# Designing a minibinder for a clostridial immunity protein

The target is an Immunity protein 30 domain-containing protein from Clostridia, or possibly one domain of it.

Target sequence: MQLESVIVFLKGVMDMEKYFEKMKEYLNMETEIPYEEFETYFKDVIEFLSKDYLNLAQEETIKGRFILTILMSNSEDRAKRFKNMAKKYKKIYDKSHLWAEALTLRLLKMGMTKDQIIQAEQELNDSI

The starting binder has 75 residues and three helices: EEEEDDDDDDDYSRRQRRFFRRYRRKQAKELDEFEEIFQAFQQDPSLEGDFAAFLASEGKSRDEIRLLLSIAMAD

This is the structural model for those sequences.
């Protein structure tokens, strides 16, 4: 086992867990976060995935996809509620959708079915 | 004044439940379509154009489609 491969794997687990815990924090707040914090979180997630998506195990890939689907749903809802910001939220939606589909491809290639992906994300949602 | 109306917590909870229902509904439909088109492409690589057309119908750019195709074709 190469030491560098273990380090990359552990870093991927740690970084995805950080984003997942932050998403849980946001989902448990009494009010929604403002656009700037939402955008910063989104950009950080995308930057991480763009660099490391190939190094994620199945569990981390599921967590990443789960986060992206929440960003998509929330961006879509925000775009309807805040017309002056709709173009900005659409950009976040579109980029999140791209990476959700990228991670879907990864999960399908790993042998998961759509029903297994849905069930795994339901279990994550229940853990919030 | 006068009223501390705590019914806002129920409205917040209902909004979270609506968000979750919408999320599940959208995901199930999109995953169904995506899995079907990807599996067809996996079995028949000549369907690359059909897969790309599906992605374009979602509003994906040429660069975005290229990324997803490279992921679909990678080991």
């Amino acid at each position: 086992m190469q030491l560098e491969s273990v380090i990359v794997f552990l870093k991927g687990v740690m970084d995805m867990e950080k984003y997942f815990e932050k998403m849980k924090e946001y989902l448990n707040m009494e009010t929604e976060i403002p656009y700037e914090e939402f955008e910063t979180y989104f950009k950080d997630v995308i930057e991480f995935l763009s660099k490391d998506y190939l190094n994620l195990a199945q569990e981390e890939t599921i967590k990443g996809r789960f986060i992206l689907t929440i960003l998509m749903s929330n961006s879509e809802d925000r775009a309807k509620r805040f017309k002056n910001m709709a173009k900005k939220y659409k950009k976040i939606y579109d980029k999140s959708h791209l990476w959700a589909e990228a991670l879907t491809l990864r999960l399908l290639k790993m042998g998961m079915t759509k029903d297994q992906i849905i069930q795994a994300e339901q279990e994550l949602n229940d853990s919030i | 004044e006068e009223e501390e109306d705590d019914d806002d917590d129920d409205d917040y909870s209902r909004r979270q439940r609506r968000f979750f229902r919408r999320y599940r509904r959208k995901q199930a439909k999109e995953l169904d379509e995506f899995e079907e088109i990807f599996q067809a492409f996996q079995q028949d690589p000549s369907l690359e154009g059909d897969f790309a057309a599906f992605l374009a119908s979602e509003g994906k750019s040429r660069d975005e489609i290229r990324l997803l195709l490279s992921i679909a074709m990678a080991d």

The site is mostly helical, with target Leu98, Leu105 and Leu108 offering hydrophobic surface near the charged Glu101, Lys109 and Lys114. Every structure and binding verdict here is computed, not measured. Each mutant is built on the incumbent, the best design so far, and compared with it.

## 1. Position 71

Q: What does tryptophan do in place of binder Ile71, in helix 3?

A: Predicted binding is much weaker. Isoleucine packs against target Tyr53, Ala102, Leu105 and Arg106. Tryptophan trades the last two for Leu98 and Trp99, which binder Leu67 stops touching. The ring probably crowds its neighbour.

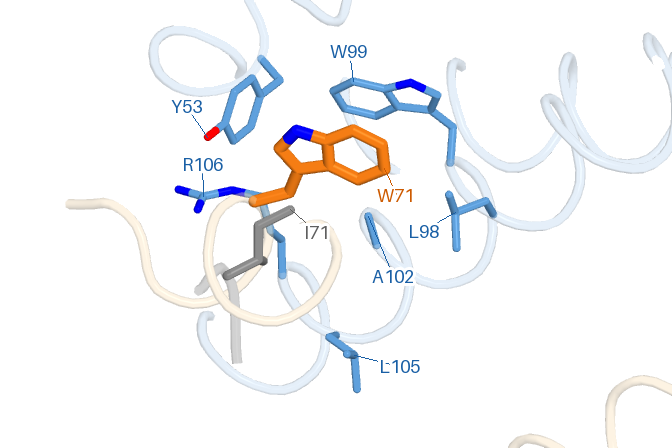
Tryptophan (orange) in place of Ile71 (gray), with target residues in blue, including Tyr53, Trp99 and Leu105. In every panel, a dashed line is a polar contact in that particular model; the discussion ignores those that don't recur across predictions.

## 2. Position 51

Q: How does lysine fare in place of binder Phe51, in helix 2?

A: It is predicted to bind far worse. Phenylalanine only grazes target Leu105, and lysine makes no lasting contact, yet binder Phe38 also loses Leu105. The ring may support the binder's core, where a charge would be costly.

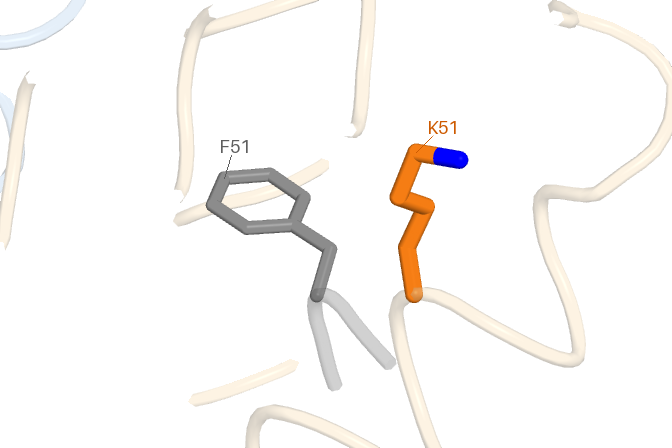
Lysine in place of Phe51, with the old binder laid onto the new pose and no target residue near enough to draw.

## 3. Positions 23, 58 and 64

Q: Suppose the binder has asparagine in place of Tyr23, aspartate in place of Glu58 and tyrosine in place of Glu64, one per helix?

A: Predicted binding is weaker. The pose shifts, and position 23 loses target Thr69. Asp58 escapes the like charge of target Glu101 and Tyr64 hydrogen-bonds to that glutamate, but these apparent gains do not compensate.

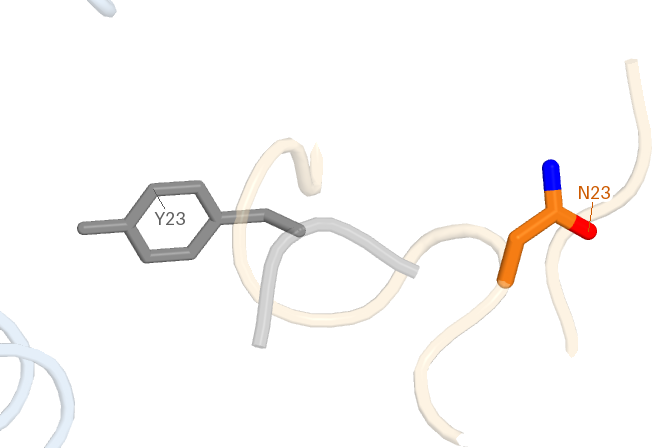
Asparagine in place of Tyr23, with the old binder laid onto the new pose and no target residue within drawing range.

## 4. Position 23

Q: And arginine alone in place of binder Tyr23?

A: This substitution is predicted to be deleterious. Packing on target Thr69 gives way to a salt bridge with Glu76, already paired with binder Lys26. The tyrosine's fit seems worth more than another charge pair.

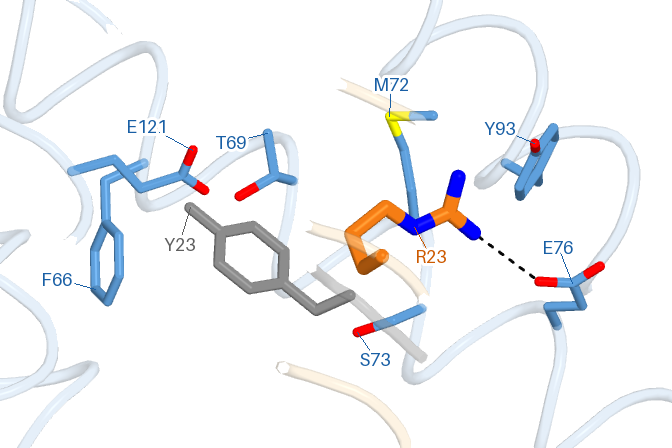
Arginine in place of Tyr23, near target Thr69, Glu76 and Tyr93.

## 5. Positions 22, 23 and 71

Q: What follows from leucine in place of binder Arg22, with glutamine in place of both Tyr23 and Ile71?

A: The mutant is predicted to bind much worse, and cannot be placed reliably. Arg22 has no stable target contact to lose, so removing two packing side chains is the likelier cause, though neither is isolated.

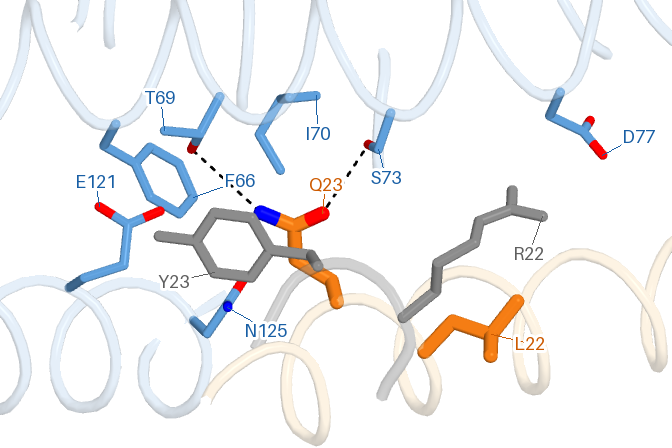
Glutamine in place of Tyr23 and leucine in place of Arg22, near target Phe66, Thr69 and Ser73.

## 6. Positions 35, 58, 68 and 75

Q: What if the binder takes aspartate in place of Glu35, phenylalanine in place of Glu58, tyrosine in place of Leu68 and glycine in place of Asp75?

A: Predicted binding is far weaker, again without a trustworthy pose. In the incumbent, Glu35 hydrogen-bonds to the backbone of target Lys114, and Leu68 nestles among target Leu98, Glu101, Ala102 and Leu105. Shortening one or enlarging the other could spoil the fit.

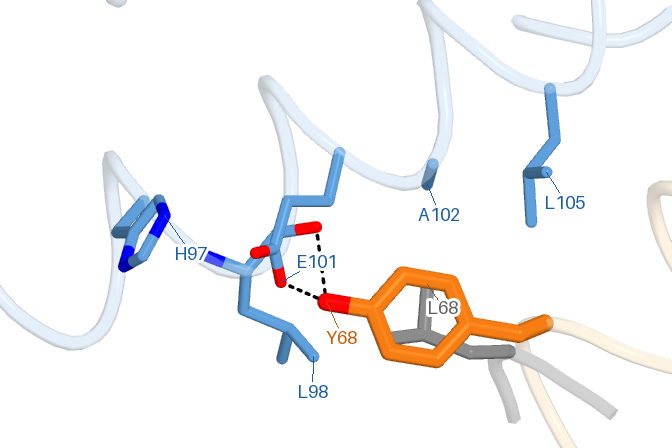
Tyrosine in place of Leu68, beside target Leu98, Glu101, Ala102 and Leu105.

## 7. Position 60

Q: What about histidine in place of Lys60, in a binder loop?

A: It is predicted to bind better, and becomes the incumbent. Lysine packs on target Leu98 and forms a salt bridge with Glu101. Histidine keeps Leu98, hydrogen-bonds to Glu101 and adds packing on His97. A compact polar ring apparently suits this mixed surface.

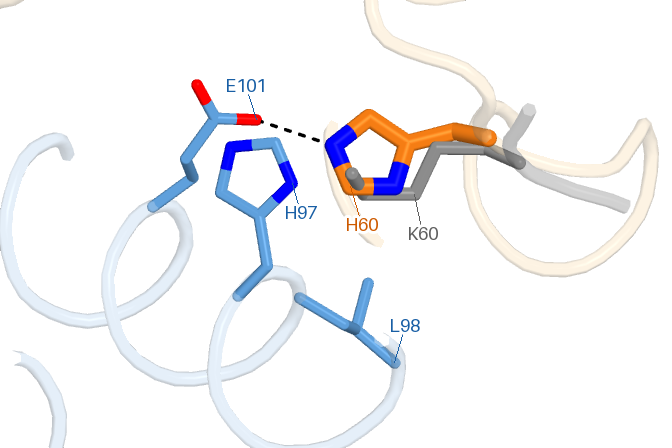
Histidine in place of Lys60, with target His97, Leu98 and Glu101.

## 8. Position 38

Q: How does histidine do in place of binder Phe38, in helix 1?

A: Predicted binding is much weaker. Phenylalanine covers target Leu105, Leu108 and Lys109, whereas histidine keeps only Leu108. The smaller, more polar ring is probably a poor partner for these leucines.

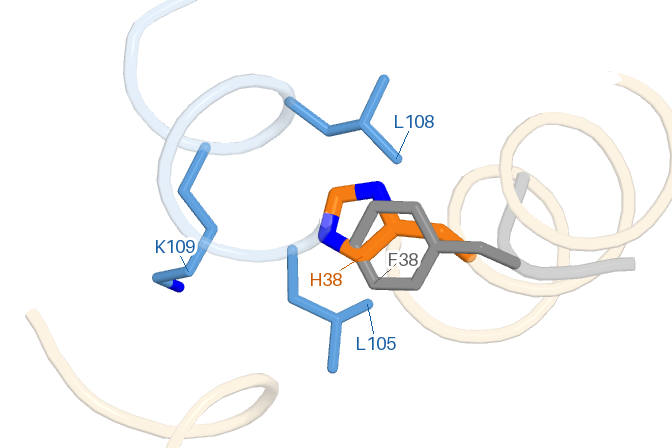
Histidine in place of Phe38, with target Leu105, Leu108 and Lys109.

## 9. Position 13

Q: What happens with proline in place of binder Ser13?

A: The substitution is predicted to be neutral and is not kept. Serine brushes target Met29, while proline packs on Glu30, which binder Asp9 releases. Proline is often tolerated near the start of a helix, as here.

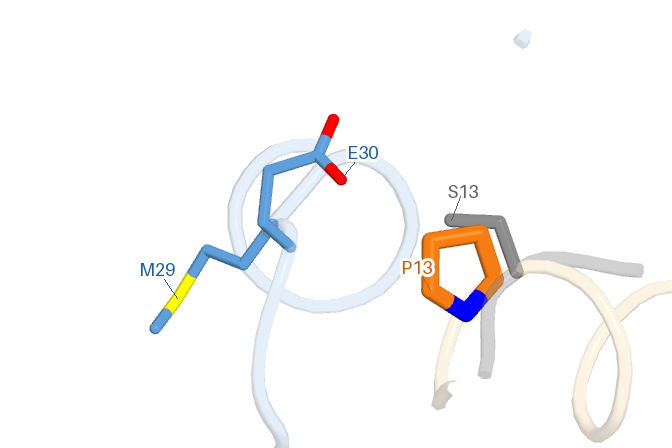
Proline in place of Ser13, beside target Met29 and Glu30.

## 10. Positions 19, 31 and 35

Q: In binder helix 1, what comes of leucine in place of Phe19, asparagine in place of Leu31 and tyrosine in place of Glu35?

A: Predicted binding is about the same, so the incumbent stays. Position 19 loses target Ser73, and position 31 loses Lys114, Ile117 and Ile118. Tyr35 gives up a hydrogen bond but spreads over target Thr104, Leu108, Lys114 and Ile117, perhaps offsetting those losses.

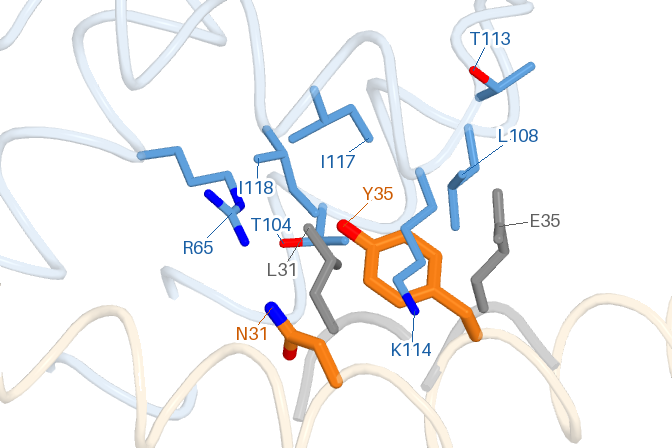
Tyrosine in place of Glu35 and asparagine in place of Leu31, near target Leu108, Lys114 and Ile117.

## 11. Positions 19, 20, 24 and 68

Q: What of tyrosine in place of both binder Phe19 and Phe20, lysine in place of Arg24 and tryptophan in place of Leu68?

A: This mutant is predicted to bind far worse. Tyr19, Lys24 and Trp68 gain hydrogen bonds to target Asp77, Gln122 and the Glu101 backbone, respectively, and Tyr20 packs more widely. Binder Phe34 loses target Leu108, but the contacts hardly explain so large a drop. Bulk at position 68 is one suspect.

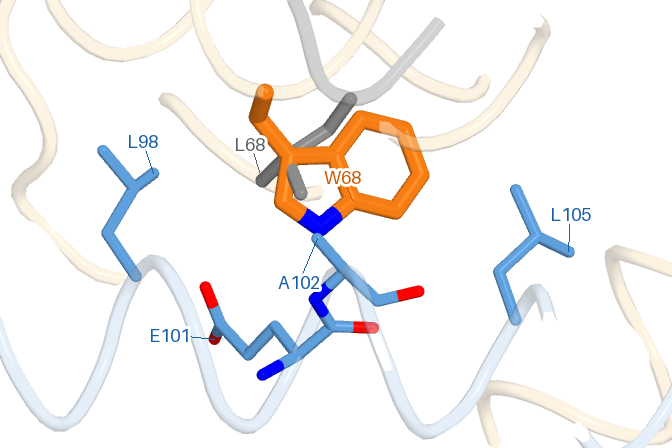
Tryptophan in place of Leu68, against target Leu98, Glu101, Ala102 and Leu105.

## 12. Positions 15, 28 and 32

Q: How does helix 1 respond to tyrosine in place of binder Arg15, with glutamate in place of both Ala28 and Asp32?

A: Predicted binding is stronger, and all three substitutions carry forward. Arg15 pairs with target Asp77 but sits near the positive Arg81. Tyrosine hydrogen-bonds to Asp77 without that repulsion, a plausible benefit. Position 28 still packs on target Ile118, and position 32 still touches Lys114, though its salt bridge goes.

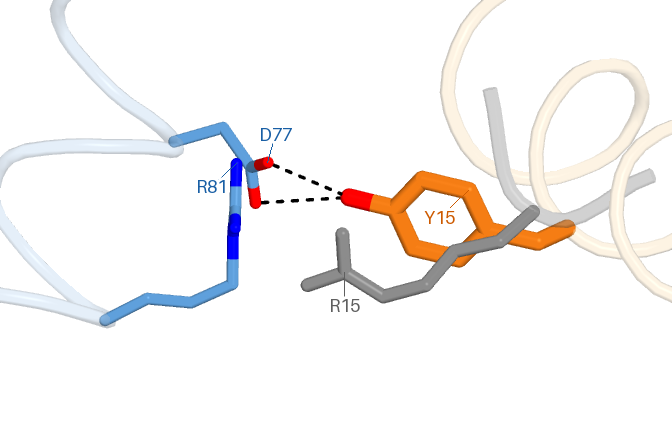
Tyrosine in place of Arg15, with target Asp77 and Arg81.

## 13. Positions 24, 35 and 64

Q: Suppose glutamine stands in place of binder Arg24, aspartate in place of Glu35 and isoleucine in place of Glu64?

A: The combination is predicted to be deleterious. Position 24 loses its hydrogen bond to target Gln122, and the shorter Asp35 loses the one to the Lys114 backbone. Ile64 keeps target Leu98, but binder His60 lets go of it, and binder Leu68 leaves target Leu105.

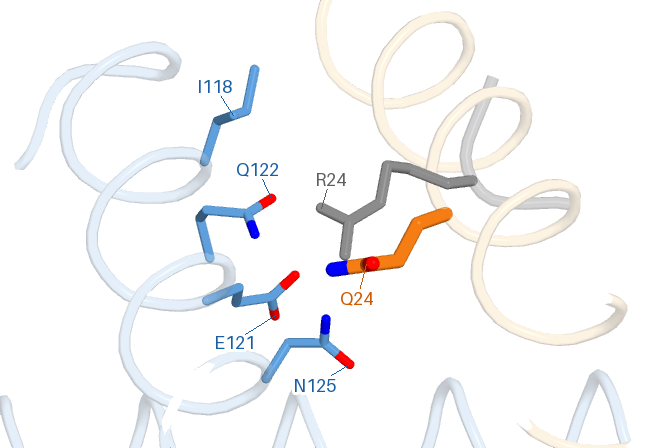
Glutamine in place of Arg24, near target Ile118, Glu121, Gln122 and Asn125.

## 14. Positions 4, 19, 24 and 64

Q: What if the binder has threonine in place of Glu4, leucine in place of Phe19, glutamine in place of Arg24 and aspartate in place of Glu64?

A: It is predicted to bind better and becomes the incumbent. Gln24 trades target Gln122 for packing on Ile118. Leu19 keeps target Ser73 and Asp77, Asp64 keeps Leu98, and Thr4 makes no lasting contact. Binder Arg17, Phe20 and Tyr23 gain contacts, suggesting that helix 1 settles better. Gln24 also appears in the previous mutant, so its effect may depend on its companions.

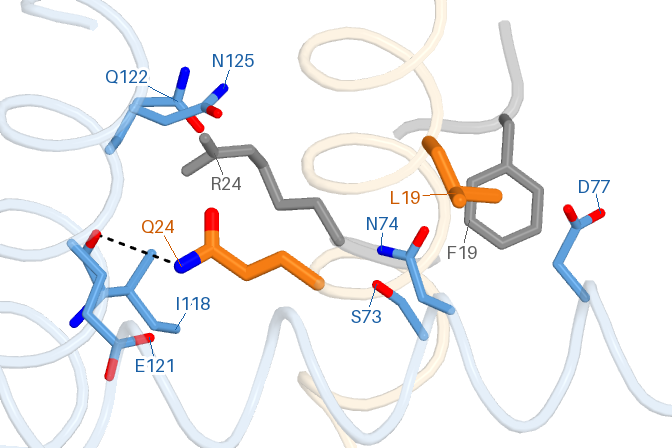
Glutamine in place of Arg24 and leucine in place of Phe19, near target Ser73, Asp77 and Ile118.

## 15. Positions 13, 23, 38 and 60

Q: What about tryptophan in place of binder Ser13, phenylalanine in place of Tyr23, methionine in place of Phe38 and valine in place of His60?

A: Predicted binding is much weaker. Position 13 loses hydrogen bonds to target Leu27 and Asn28, position 23 to Tyr93, and position 60 to Glu101, along with its packing on His97. Met38 keeps phenylalanine's partners. The lost polar contacts may add up, but no single substitution can be blamed.

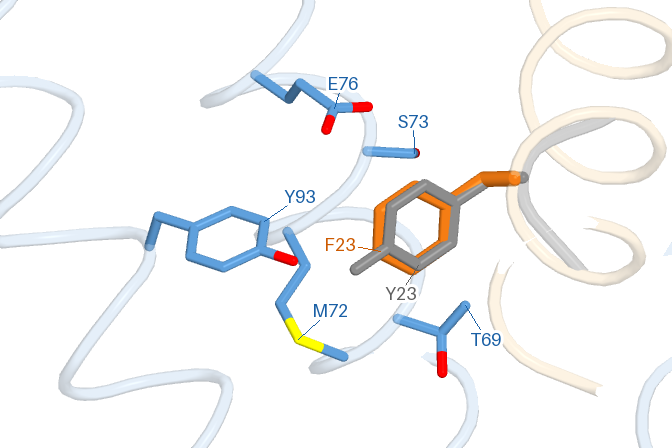
Phenylalanine in place of Tyr23, with target Thr69, Met72, Ser73 and Tyr93.

## 16. Position 55

Q: What does methionine do in place of binder Leu55, in helix 2?

A: It is predicted to be neutral and is not adopted. Leucine only skims target Glu101 and methionine has no persistent contact, so this hydrophobic swap probably leaves the interface largely undisturbed.

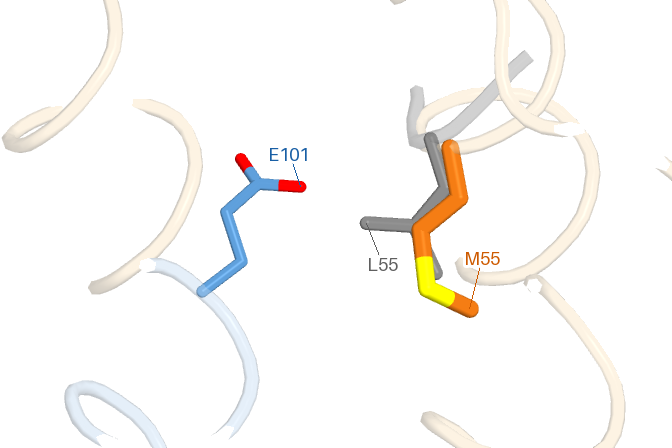
Methionine in place of Leu55, near target Glu101.

## What this target wants

Mutant 14, which inherits the substitutions of mutants 7 and 12, is the best design. It is predicted to bind far better than the start, with a confidently modelled interface.

Final sequence: EEETDDDDDDDYSRYQRRLFRRYQRKQEKELEEFEEIFQAFQQDPSLEGDFAAFLASEGHSRDDIRLLLSIAMAD

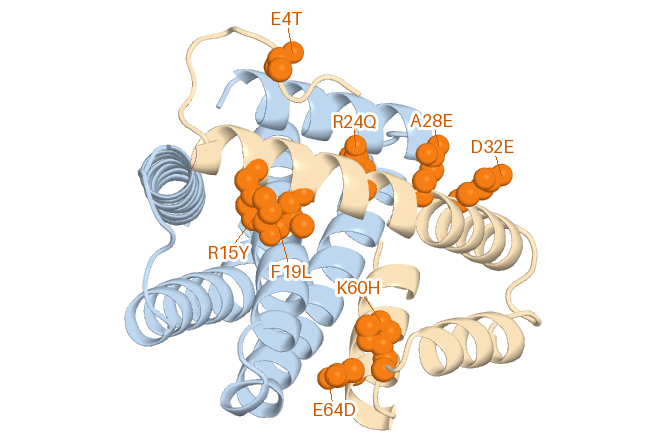
The final complex, with the target pale blue, the binder pale orange and the changed side chains as orange spheres.

The predictions favor hydrophobic binder residues around target Leu105: rings at 34 and 38, leucine at 68 and isoleucine at 71, probably supported by Phe51. Along helix 1, binder Phe20 and Tyr23 cover the region around target Thr69, while Leu31 and Glu35 hold target Lys114.

Where the surface is more polar, the predictions favor rings that also hydrogen-bond: binder His60 against target Glu101, Tyr23 against Tyr93 and, with less certainty, Tyr15 against Asp77.

They disfavor tryptophan at 71, histidine at 38, lysine at 51 and arginine at 23. Larger rings at 68 and aspartate at 35 are also suspect, though tested only in combinations. A new salt bridge or hydrogen bond does not by itself promise stronger predicted binding, especially when existing packing is lost.